# Designing a nanobody against elongation factor 1-beta

The target was elongation factor 1-beta, a protein of the translation machinery, from the TACK group of archaea.

Target sequence: MSKVLIRIRILPTETSVDLKELASRISTALKGIADVIRTVEEPIAFGLSALIVDLVMDEREGGTYDIEQTLSSVDGIGELDIVRVSLLSGA

Starting nanobody: QVQLQESGGGLVQAGGSLRLSCAASGGTSDILFMAWFRQAPGKAREFAAGILVNSDYTDYEDSVKGRFTISRDNAKNTMYLQMNSLKPEDTAVYYCAAAKDIEDGRVRVIEEYDYWGKGTQVTVSS

Folding the sequences together gives this model.
């Protein structure tokens, strides 16, 4: 079964959002769908940081759509972009 | 700054086993993927096995598949390579490597790896 590495960039709704707590909520929301393997806080400007989240899941149709739908209800996410999707070969 | 230190190399008879360790220290939260590369005398350094950090994803080159097992202890920030059924062709310097990012799933590409250990010698006698 092929694995897919997905990188997403998340902008919080406001600068007061605790990104560590946001990362925890994201990981909880994705249980059973994808494994969160790394989170990084990326400074943008003026006290604003993005949260970069690396995910691994089984390759399947609609996988990125499922990620977006699942995370749409997570409090504190202002914008969510799929930055990269990479196939990991187990062969 | 990430630092990688290999250990566990040595001389072993064909058919024997060795376990290599790679201890990682210094800012290891940036590491996404770790791997063992090996360099036989007179040859290029080549991918042997790799593991995705915080995941069960592993990758093996064909000549070691079924004989080598890569694993990681997240609490110790240490990667292991269990090498069984060793052959004289496995004689090489084994290098631990770590990557902050892997573009387009290029887990076997040596240029993707940012940090390297000094290597540990494995010699398999016939």
């Amino acid at each position: 079964m092929s694995k897919v590495l997905i990188r997403i960039r998340i902008l919080p709704t406001e600068t007061s959002v605790d990104l560590k707590e946001l990362a925890s909520r994201i990981s909880t929301a994705l249980k059973g769908i994808a494994d969160v393997i790394r989170t990084v806080e990326e400074p943008i400007a003026f006290g604003l940081s993005a949260l970069i989240v690396d995910l691994v899941m089984d390759e399947r149709e609609g996988g990125t759509y499922d990620i977006e739908q699942t995370l749409s209800s997570v409090d504190g996410i202002g914008e969510l972009d799929i930055v990269r999707v990479s196939l990991l070969s187990g062969a | 700054q990430v630092q990688l230190q290999e250990s566990g190399g040595g001389l072993v008879q064909a058919g024997g086993s060795l376990r290599l360790s790679c201890a990682a220290s210094g800012g290891t939260s940036d590491i996404l993927f770790m791997a063992w590369f090996r360099q036989a005398p007179g040859k290029a350094r080549e991918f042997a096995a790799g593991i995705l950090v915080n995941s069960d994803y592993t990758d093996y080159e064909d000549s070691v598949k079924g004989r080598f097992t890569i694993s990681r202890d997240n609490a110790k920030n240490t990667m292991y390579l269990q090498m069984n059924s060793l052959k004289p062709e496995d004689t090489a310097v084994y290098y631990c490597a770590a990557a902050k990012d892997i573009e387009d799933g290029r887990v076997r590409v040596i240029e993707e790896y940012d940090y390297w250990g000094k290597g540990t010698q494995v010699t398999v006698s016939s």

The site was a face of beta strands and the adjoining tail, L88 to A91. It mixed hydrophobic target residues (L5, I37, V56, L88) with basic (K3, R7, R38, R84) and acidic ones (D35, D54).

Nothing was tested at the bench: all structures and binding effects came from a model. Each design was made from the template, the best sequence so far, and compared with it. Swaps are in the nanobody, and numbering is sequential along each chain.

## 1. Y57R + G105S

This pair was predicted to impair binding severely. In CDR2, Y57 had rested against target K3 and L88, while G105 in CDR3 skirted target S86 to L88. The model could not place the variant reliably. Arginine may have been unwelcome beside a lysine, although either swap could have been responsible.

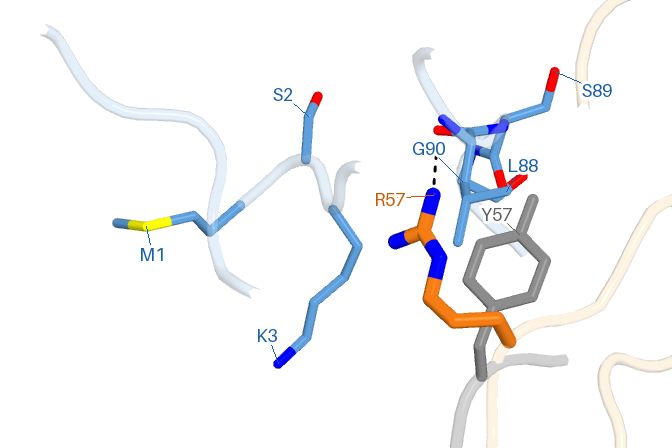
Y57R near target K3 and L88, with the old side chain gray, the new one orange and target residues blue. Throughout, dashed lines are the polar contacts of just the one model drawn; only those that persist from model to model count as bonds in the text.

## 2. D30W + Y57K

By the model, this design was far less likely to bind. It had no dependable pose, leaving the effect on contacts unknown. Tryptophan replaced an acidic CDR1 residue whose backbone had bonded to target R38, and lysine brought positive charge toward target K3. Both were plausibly poor matches for basic surroundings.

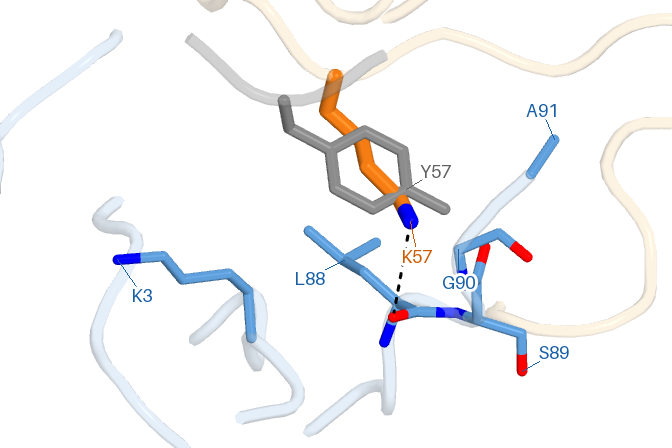
Y57K beside target K3, L88 and S89.

## 3. L52P + Y57S

Predicted binding fell sharply with these CDR2 swaps. L52 had lain against target I37 and V56, and Y57 against target K3 and L88. Proline and serine offered less hydrophobic surface, which may explain why no convincing complex emerged.

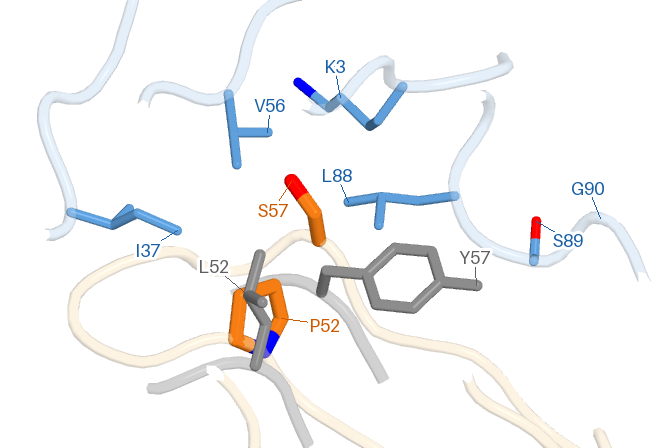
Y57S and L52P with target K3, I37, V56 and L88.

## 4. K100T + I102L

These CDR3 swaps were predicted to improve binding, and the design became the template. T100 kept the backbone hydrogen bond to target R38 while removing a positive charge near it. I102 had only grazed target R84, whereas L102 settled against target L5. Hydrogen bonds also appeared from E103 to target S86 and from R108 to the target G90 backbone. Less repulsion and closer packing could both have helped.

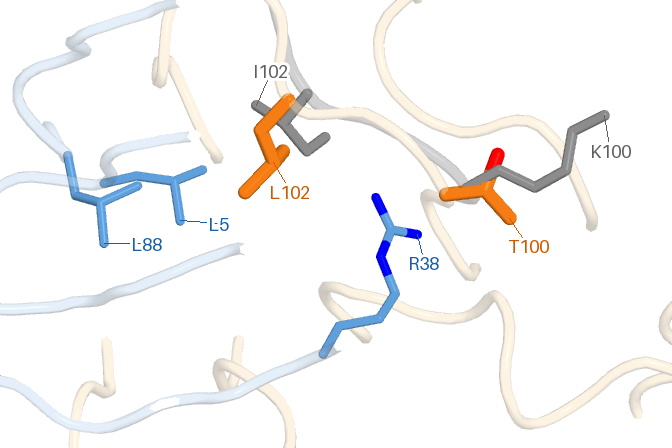
I102L and K100T with target L5, R38 and L88.

## 5. S55G + E103P

The model judged this design more likely to bind, so both swaps were carried forward. G55 gave up serine's faint contact with target I37 and V56. P103 preserved the backbone bond to target S86, and its ring may have stiffened CDR3.

Nearby, L52 shifted from target I37 to L88, N54 exchanged its bond to the target I37 backbone for one to target D35, and L102 loosened from target L5. The nanobody's D56 also approached target D35, a like charge. These mixed changes did not clearly explain the gain.

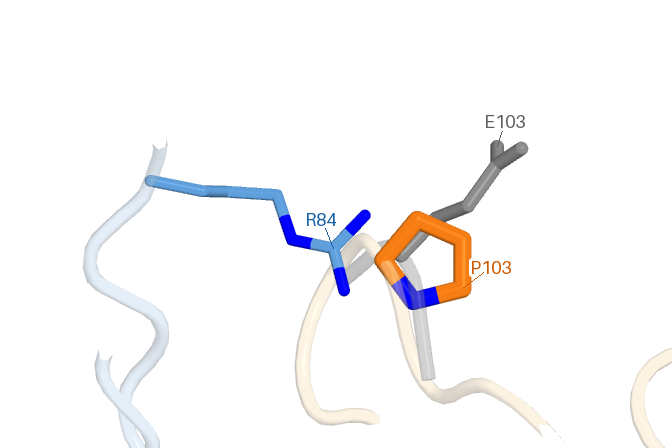
E103P beside target R84.

## 6. N54G + T100K + L102I + P103R

Together, these swaps were predicted to impair binding greatly. G54 lost asparagine's bond to target D35 and most of its contact with I37. R103 lost the backbone bond to target S86 and only brushed R84. K100 still bonded to target R38, and I102, like leucine, made light contacts. Lost bonds and added positive charge near target arginines were both plausible causes.

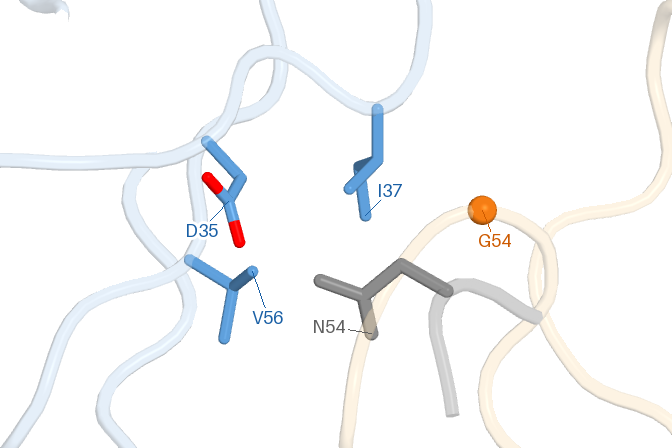
N54G with target D35, I37 and V56.

## 7. L32I + N54F

The resulting nanobody was much less likely to bind, by the model. In CDR1, L32 had fitted against target I37 and R38, but its isomer isoleucine only skimmed L5 and R38, suggesting that shape mattered here. F54 still met target I37 but could not hydrogen-bond to D35. New packing between V107 and target L88 evidently did not compensate.

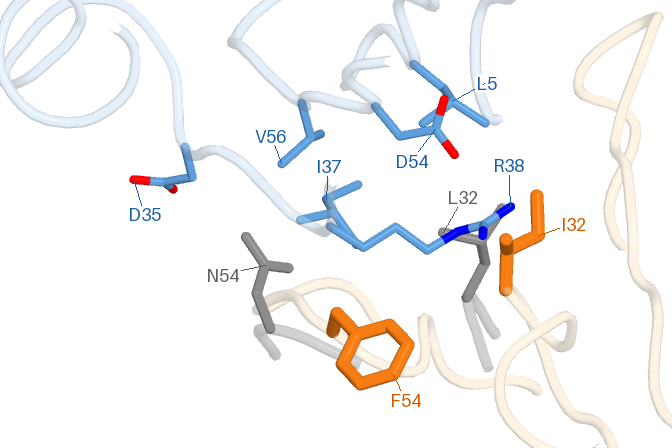
L32I and N54F with target L5, D35, I37 and R38.

## 8. L52F + D104M

A large loss of predicted binding followed these swaps. F52 added target I37 to leucine's contacts with V56 and L88, while M104, like aspartate, stayed peripheral near target L87. However, the bonds from N54 to target D35 and from P103 to target S86 disappeared. The larger ring may have displaced its neighbours, or the lost negative charge may have mattered.

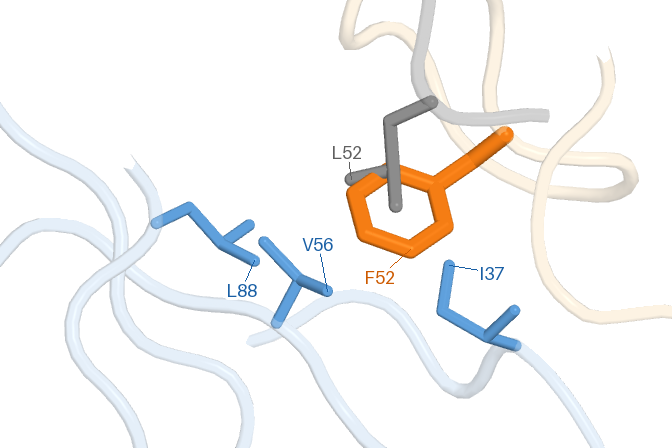
L52F with target I37, V56 and L88.

## 9. S29N + L102E

This combination was predicted to impair binding heavily. Position 29 remained marginal near target R38. Where L102 had made light contacts, glutamate pressed against target L5, R7 and R84, forming a salt bridge with R84 and hydrogen bonds to R84 and S86. Meanwhile D101 lost its own bridge to target R84, and the backbone bonds from P103 to target S86 and G105 to target S89 vanished. The new contacts apparently came at the expense of established ones.

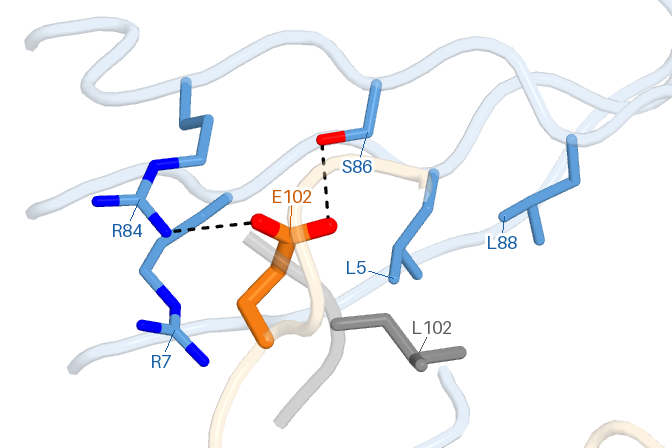
L102E among target L5, R7, R84 and S86.

## 10. D56S + L102I + V109P + E112L

Binding was predicted to improve with this set, which became the template. S56 lay lightly against target K3 and V56, removing the like-charge pairing with target D35. I102 nestled against target L5 and L88 more closely than leucine had, and L52 regained target I37. Positions 109 and 112 made no lasting target contact before or after. Relief of repulsion and tighter packing were reasonable explanations, though no swap was isolated.

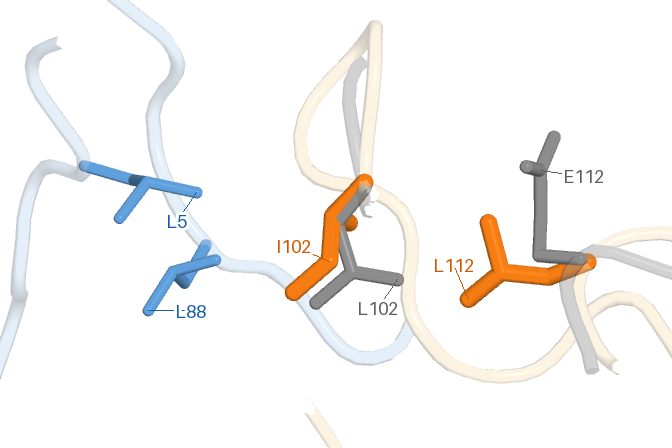
L102I and E112L, with target L5 and L88.

## 11. Y57L + R106N

By the model, these swaps made binding far less likely. L57 retained tyrosine's contacts with target K3 and L88. The shorter N106 lost arginine's bond to the target A91 backbone and merely grazed S89, while R108 released target G90. A looser hold on the tail may have contributed, as may the missing aromatic ring.

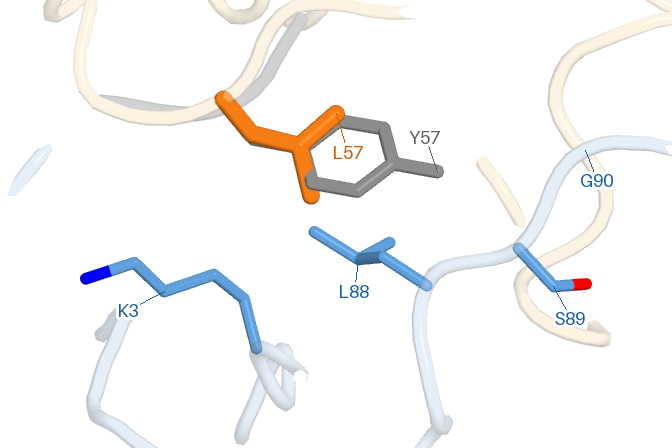
Y57L beside target K3, L88 and S89.

## 12. S29E + V107H

This design was predicted to impair binding. Despite its negative charge, E29 stayed as marginal to target R38 as serine had been. H107 bonded to the target S89 backbone, but valine's backbone-to-backbone pairing was gone, and L52 lost target L88. The replacement bond may have positioned the loop less well.

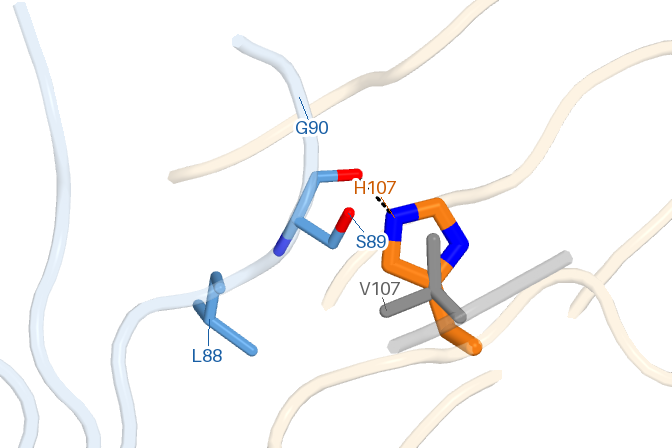
V107H alongside target L88, S89 and G90.

## 13. T100L + R106P

The model rated this variant much less likely to bind. L100 kept the backbone bond to target R38, and I102 gained one to target R84. P106 leaned against target A91 but could not donate the hydrogen bond that arginine had supplied. That loss, or proline's constraint on the loop, may have outweighed the gain.

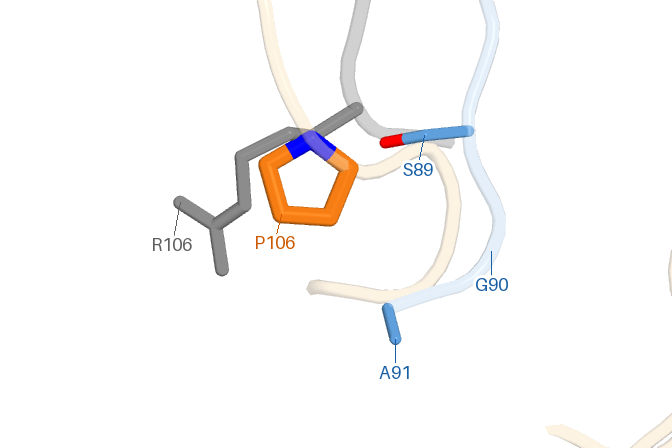
R106P near target S89, G90 and A91.

## 14. L32E + G105L

Predicted binding dropped steeply, and the model found no trustworthy arrangement. Glutamate put a charge where L32 had covered target I37 and R38. Leucine added bulk where G105 had paired with the target S89 backbone. Either could have disrupted the fit.

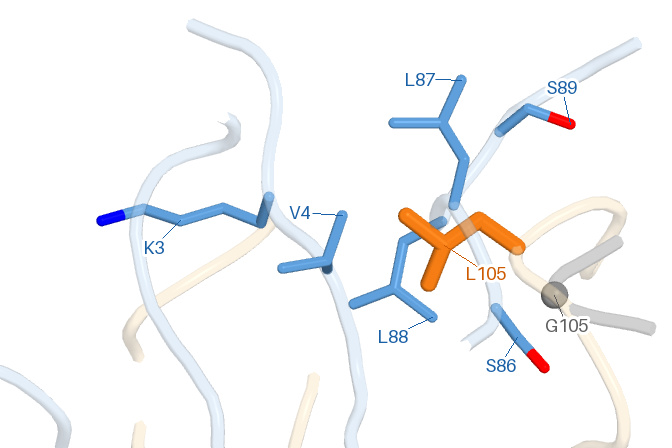
G105L, with the variant laid onto the earlier design's pose, near target S86 to S89.

## 15. P103F + D104Q

These swaps left predicted binding essentially unchanged, and the template was retained. F103 spread across target L5, I6, R7, D54 and R84, kept the backbone bond to S86 and added one to R84. Q104 remained peripheral, as aspartate had been. D101 lost its bridge to target R7 and R108 its bond to target G90, so gains and losses may have cancelled.

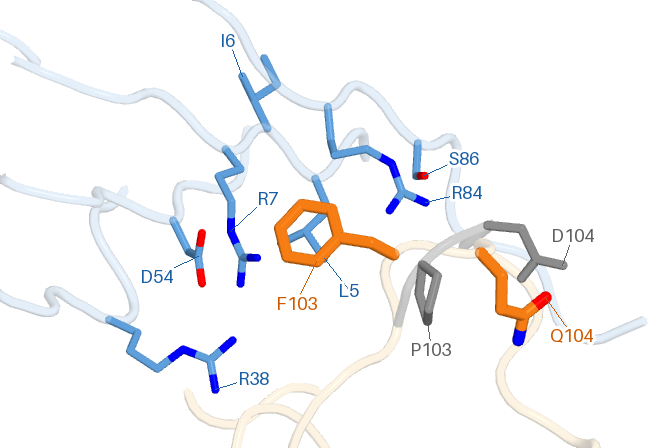
P103F and D104Q with target L5, R7, D54, R84 and S86.

## 16. Y57W + G105L

This pairing was predicted to impair binding markedly. W57 preserved the contacts with target K3 and L88, but L105 lost glycine's backbone pairing with S89 and scarcely reached L87. V107 and R108 also lost their bonds to the target's tail. F33 gained target L5 and L88, while I102 traded target L88 for R7. Leucine may have pushed CDR3 away from the tail, although tryptophan's share was unresolved.

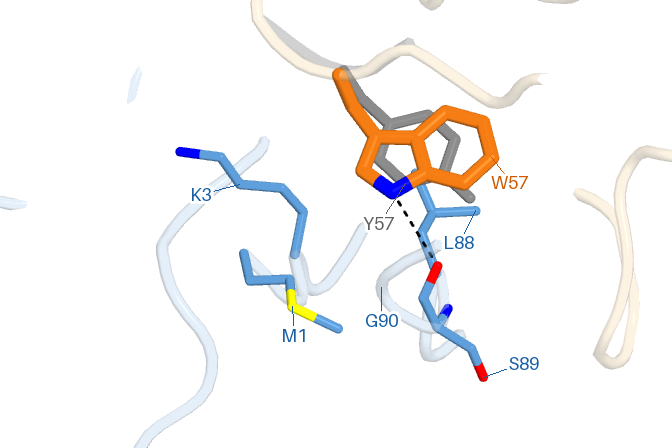
Y57W beside target K3, L88 and S89.

## What the predictions favored

Design 10 was the best overall, with a confidently modelled interface and far better predicted binding than the start. It carried S55G + D56S + K100T + E103P + V109P + E112L, with position 102 back at isoleucine.

Final nanobody: QVQLQESGGGLVQAGGSLRLSCAASGGTSDILFMAWFRQAPGKAREFAAGILVNGSYTDYEDSVKGRFTISRDNAKNTMYLQMNSLKPEDTAVYYCAAATDIPDGRVRPIELYDYWGKGTQVTVSS

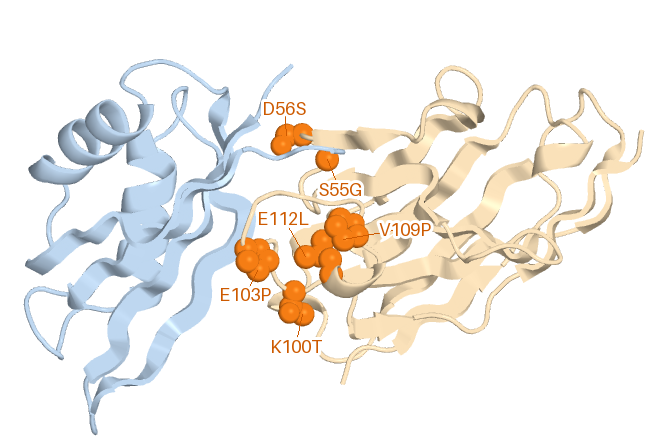
The final complex, with the target pale blue, the nanobody pale orange and side chains that differ from the start as orange spheres.

Because swaps always came in groups, preferences at single positions remained inferences. The predictions favored aliphatic side chains over the target's hydrophobic patch: L32 against I37 and R38, L52 against I37, V56 and L88, and I102 against L5 and L88. The nanobody's N54 also met target I37, and its aromatic Y57 covered target K3 and L88. Every design replacing L32, L52, N54 or Y57 fared much worse.

The favored polar contacts were an acidic D101 bridging target R7 and R84, and backbone bonds from D30 and an uncharged T100 to target R38 and from P103 to target S86. The target's tail was held through its backbone, at S89 by G105 and V107, at A91 by the long, basic R106, and at G90 by R108.

The predictions argued against positive charge facing the target's basic residues, an acid at nanobody position 56 beside target D35, any side chain at position 105, and new contacts gained by displacing the existing salt bridges and backbone bonds.